# Nanobody mutations at the surface of a CZB domain-containing protein

The starting design is a nanobody that lies across a mostly helical surface of its target, a CZB domain-containing protein from Fervidibacillus albus. All structures and binding outcomes here are computed, and none comes from an experiment.

Target: MDSNEVISYEDCRLGKWYYGNVPNEVKNRQAFQEIEEPHKKLHEYAKHAIDYYKNNDLQNANEMYRKLVENSELVIEKLNQLSHE

Starting nanobody: QVQLVETGGGLVQAGGSLRLSCAASGSTEYIVEAGWFRQAPGKEREFVATITWRRGRTYYADSVKGRFTISRDNGKNMVYLQMHSLKPEDTAIYYCAATGLTDIVSLDFYTYWGQGTQVTVSS

Computed backbone of the complex, before any changes:
Amino acid sequence: MDSNEVISYEDCRLGKWYYGNVPNEVKNRQAFQEIEEPHKKLHEYAKHAIDYYKNNDLQNANEMYRKLVENSELVIEKLNQLSHE
Amino acid sequence: QVQLVETGGGLVQAGGSLRLSCAASGSTEYIVEAGWFRQAPGKEREFVATITWRRGRTYYADSVKGRFTISRDNGKNMVYLQMHSLKPEDTAIYYCAATGLTDIVSLDFYTYWGQGTQVTVSS
């Protein structure tokens, strides 16, 4: 994965939805509000993983990848709360 | 790059139990959630249950809460659906599905699908 393939958290489709015209009843839900931090983090960890990988620092790249995955699962869990509760 | 294969379907009497299994292969390190959907004849596909791959957080459709349990064994790349107290309305083709890591930011959920396994519950 090339670092120029990692777009900003605001410009991905999830980010455009999150910062766009979301109805107030959704914006006021705690699950919605809790998406923002792990969403930003997954983008940061993706960039860090690419940078470590390019430098052949596979141990740190793998650690950033684990954090990327963990934050991605946190986002999914909040989206599941919004969809199923 | 992810392949999903369901097993464990079959014919069972109402009130009975079945355990469905879903084996994942390929680039399984990219899986972030897996779940079960079902489709009865003449009906739209419906959500049954989902689990986050590493964190293990579960969500269920209201119609199956208390009767079905989703679980996973990441060491074997397996997802299971334990079904109890089966009813004729649970009759359907059950599909295993998964979301990949890169799908989340595109809002593309459950992009990987198995071929399905038939569950038939007779009265």

Numbering is sequential along each chain. CDR1 and CDR2 follow the target from Y65 to Q81, with binder R54 and R55 forming salt bridges to target E73 and E77. CDR3 also reaches a second patch, at target C12, R13, L14 and W17.

## Mutant 1

With E29→D, T52→Y and R55→N, the nanobody is expected to be a much weaker binder than the starting design. The pose changes: Y52 meets target V69 instead of E73 and E77, and N55 has no lasting contact. Added bulk and the lost salt bridge plausibly dislodge CDR2, despite a new hydrogen bond from D29 to target Y53.

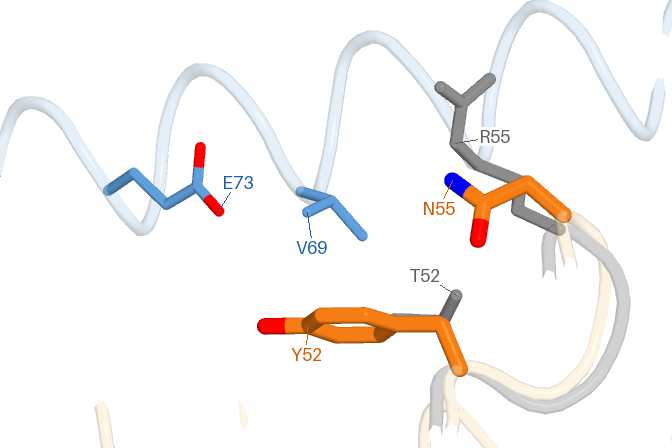
R55→N and T52→Y near target V69 and E73, with the old binder overlaid on the new pose (old side chains gray, new orange, target blue). Here and below, any dashes link polar atoms that lie close in one sampled model; the text counts only contacts that most of the models share.

## Mutant 2

R57→V, Y59→F and L107→F make binding more likely, by the model. V57 still rests against target E77. F59 gives up a hydrogen bond to that residue's backbone but adds contact with target E85. F107 keeps leucine's target partners, R13, L14 and W17, where an aromatic ring may fit more fully. All three mutations carry forward, their separate contributions unknown.

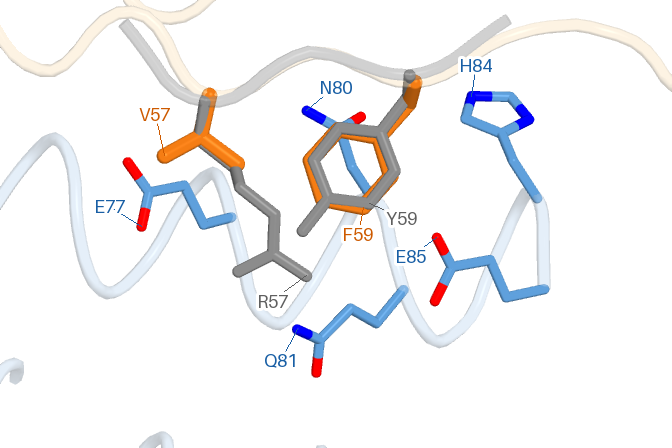
Y59→F and R57→V beside target E77, N80, Q81, H84 and E85.

## Mutant 3

Combining E29→V, V105→M and F107→V gives a much weaker predicted binder than the best design so far. M105 loses the backbone hydrogen bonds to target R13 and L14, and the shorter V107 no longer reaches target W17, suggesting that CDR3 is loosened. Binder R54 also loses its salt bridge.

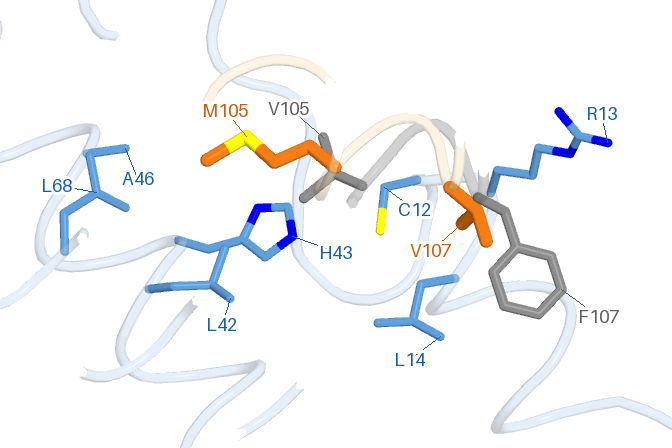
V105→M and F107→V among target C12, R13, L14, L42 and H43.

## Mutant 4

The model rates E29→P, R55→K and L101→M as less likely to bind. Both P29 and M101 lose touch with target Y65, which may explain the decline. K55 retains the salt bridge to target E77 but lacks arginine's packing.

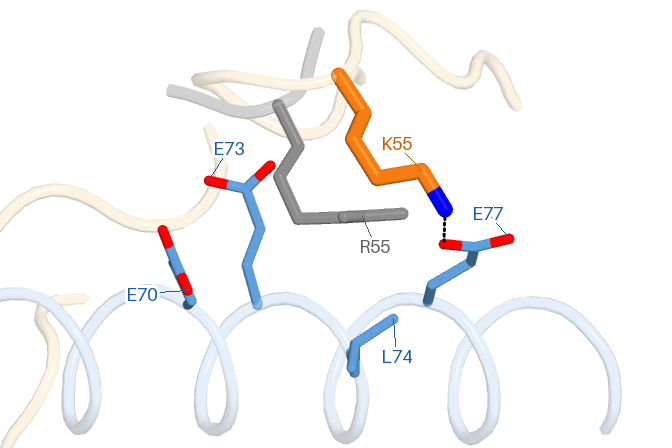
R55→K near target E70, E73, L74 and E77.

## Mutant 5

T50→N, W53→K and R55→H are expected to weaken binding greatly. N50 gains a hydrogen bond to target N80, and H55 bonds to target E70 and E77, but the salt bridge to E77 disappears. Histidine, usually neutral, may be a poor substitute for a positive charge on this acidic surface.

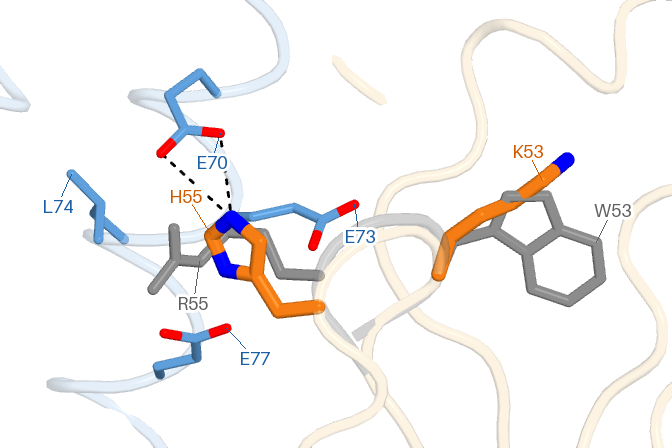
R55→H and W53→K with target E70, E73, L74 and E77.

## Mutant 6

A nanobody carrying R54→E, V105→L and F109→K is far less likely to bind, by the model. No reliable pose emerges, so explanations are tentative. E54 would face a like charge at target E73, and K109 would bring a charge to the nonpolar target L79.

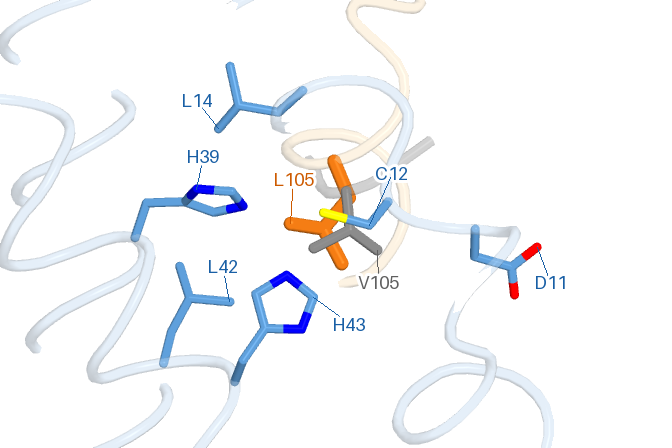
V105→L near target C12, L14, L42 and H43.

## Mutant 7

Predicted binding falls sharply with E29→W, E33→N and F107→K. W29 settles against target Y65, while binder Y30 loses that contact. N33 lacks the hydrogen bond to target N80, and K107 loses contact with target R13, possibly through repulsion between positive charges.

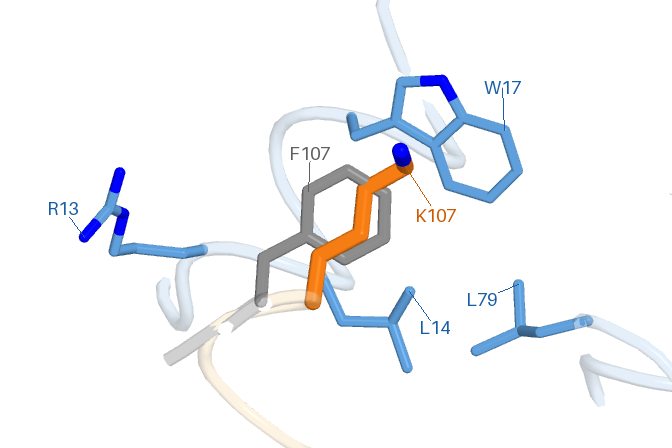
F107→K beside target R13, L14, W17 and L79.

## Mutant 8

V57→S, F59→Y and F107→L yield a weaker expected binder. Y59 hydrogen-bonds to target E77 and Q81, while binder E33 loses its bond to target N80. Positions 59 and 107 have returned to their starting residues, so the result fits a preference for phenylalanine at one or both, though S57 may also contribute.

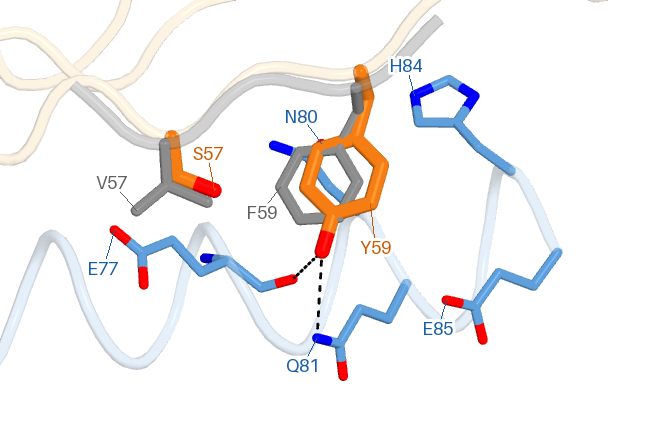
F59→Y and V57→S with target E77, N80, Q81, H84 and E85.

## Mutant 9

V57→I, I104→V and F109→L leave predicted binding about the same and are not kept. I57 still meets target E77, V104 trades target S72 for V75, and L109 shifts from target L79 to I76. These sites appear to tolerate modest exchanges among nonpolar side chains.

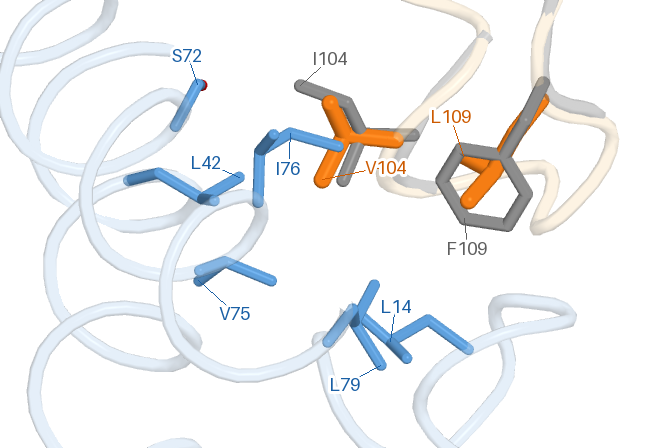
I104→V and F109→L near target S72, V75, I76 and L79.

## Mutant 10

With T52→V, R55→K and F109→L, the nanobody is expected to be a stronger binder. V52, shaped much like threonine, stays against target E73 and E77 without the hydrogen bond. K55 preserves the salt bridge, and L109 only grazes the target. Binder R54, F59 and I104 gain packing on target E73, H84 and V75, respectively, but mutant 4 shares those gains, so contacts do not fully explain the improvement. All three mutations join the best design so far.

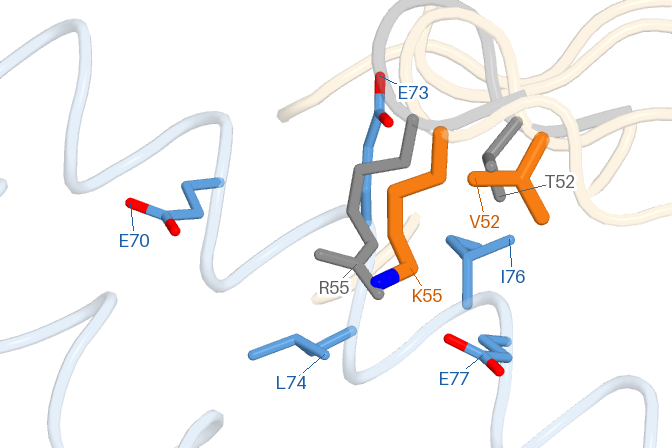
R55→K and T52→V beside target E73, L74, I76 and E77.

## Mutant 11

Y30→W, E33→I and V105→I make binding far less likely, by the model, which cannot place the nanobody with confidence. Isoleucine cannot reproduce E33's hydrogen bond to target N80, and the larger residues at 30 and 105 may crowd target Y65 and C12.

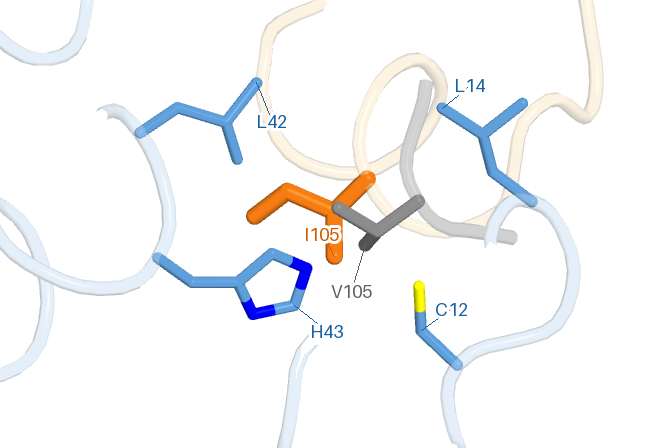
V105→I overlaid on the earlier pose, with target C12, L14, L42 and H43.

## Mutant 12

The combination T50→I, R54→K and L101→I is predicted to bind much more weakly. Although still positive, K54 loses the salt bridge to target E73, perhaps lacking arginine's reach and geometry. I101 also parts from target V69, and new packing of I50 on target N80 apparently does not compensate.

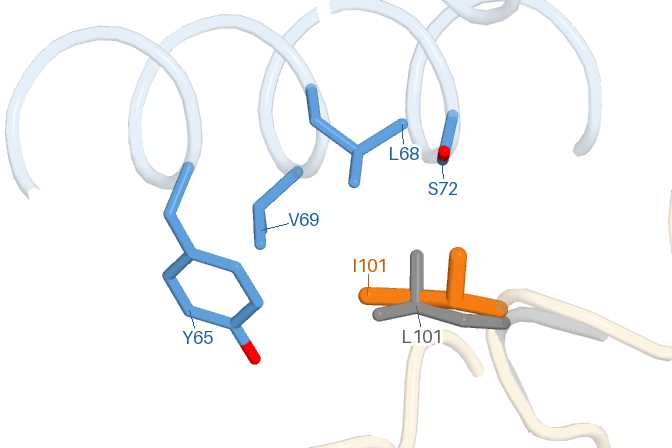
L101→I among target Y65, L68, V69 and S72.

## Mutant 13

For V57→L, F59→N and S106→D, the expectation is a far weaker binder. The pose is uncertain. N59 removes a ring that lies broadly across the target between E77 and E85, a plausible cost that cannot be separated from the other changes.

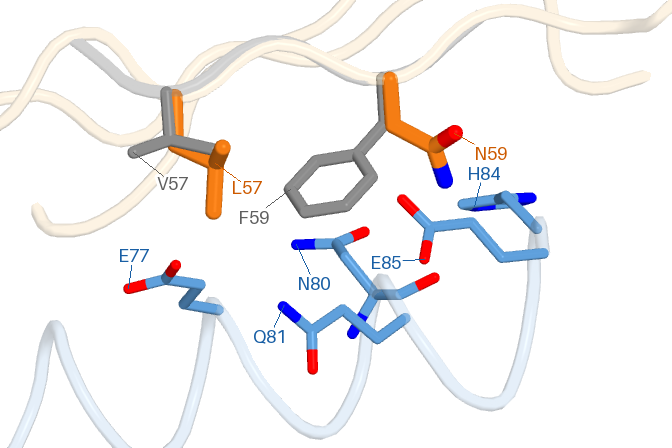
F59→N and V57→L overlaid on the earlier pose, near target E77, N80, Q81, H84 and E85.

## Mutant 14

E33→S, T50→D and S106→T lower the modelled likelihood of binding. D50 and T106 form hydrogen bonds to target N80 and R13, respectively. However, the small S33 loses its own bond to N80, and both it and binder V32 lose packing on target I76, which may outweigh the gains.

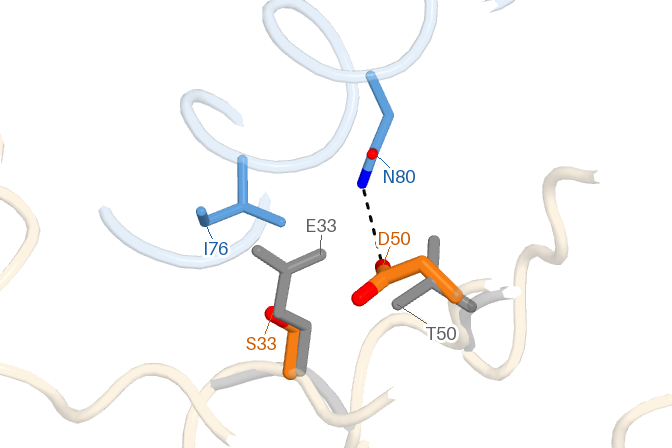
E33→S and T50→D beside target I76 and N80.

## Mutant 15

After Y30→A, T50→L and V52→K, predicted binding is much weaker, and no dependable pose is found. Alanine removes the ring that rests on target Y65. Lysine may be too long for position 52, despite the acidic target residues nearby.

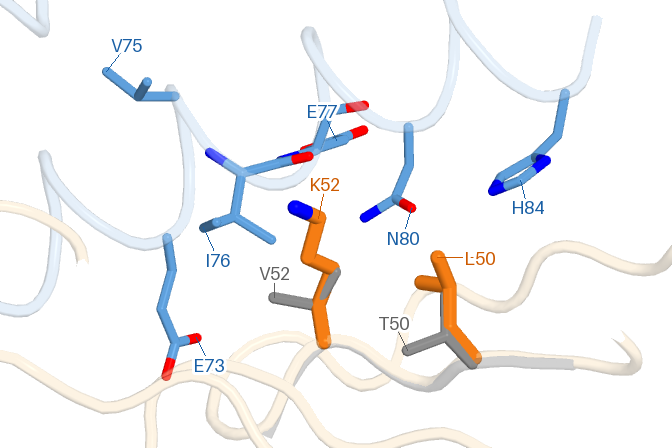
V52→K and T50→L overlaid on the earlier pose, with target E73, I76, E77 and N80.

## Mutant 16

V32→Y, V52→I and L101→I leave the nanobody far less likely to bind, by the model. Its placement is unresolved. Both original valines sit against target E73, so enlarging them may push the loops off the helix.

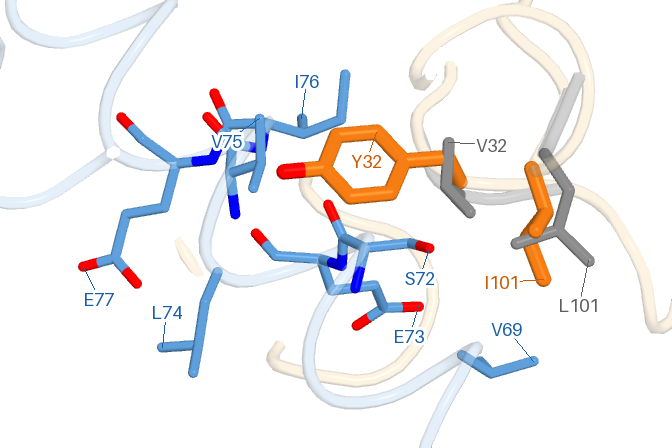
L101→I and V32→Y overlaid on the earlier pose, near target V69, S72, E73 and I76.

## What the target favors

Mutant 10 is the best design overall, differing from the start by T52→V, R55→K, R57→V, Y59→F, L107→F and F109→L. It is expected to be a much stronger binder than the starting nanobody, and its interface is modelled with confidence.

Final nanobody: QVQLVETGGGLVQAGGSLRLSCAASGSTEYIVEAGWFRQAPGKEREFVATIVWRKGVTFYADSVKGRFTISRDNGKNMVYLQMHSLKPEDTAIYYCAATGLTDIVSFDLYTYWGQGTQVTVSS

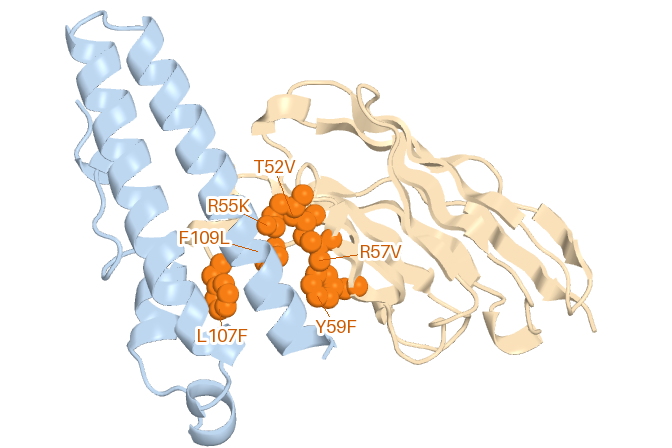
The final complex, with the target pale blue, the binder pale orange and side chains that differ from the start as orange spheres.

Because mutations come in groups, preferences at single positions are inferences. The predictions favor positive charges facing target E73 and E77: arginine at binder position 54, and lysine or arginine at 55. Around them they favor compact valines at 32, 52 and 57, and glutamate at 33 to bond with target N80.

Rings are favored toward the edges, with binder Y30 on target Y65, F59 near target Q81 and H84, and F107 on target R13, L14 and W17. Aliphatic binder residues L101, I104 and V105 complete the interface, the last pairing its backbone with the target's.

The predictions disfavor losing either salt bridge, enlarging binder residues 32, 52 or 105, and replacing the rings with small or polar side chains. Added hydrogen bonds are no guarantee of stronger predicted binding.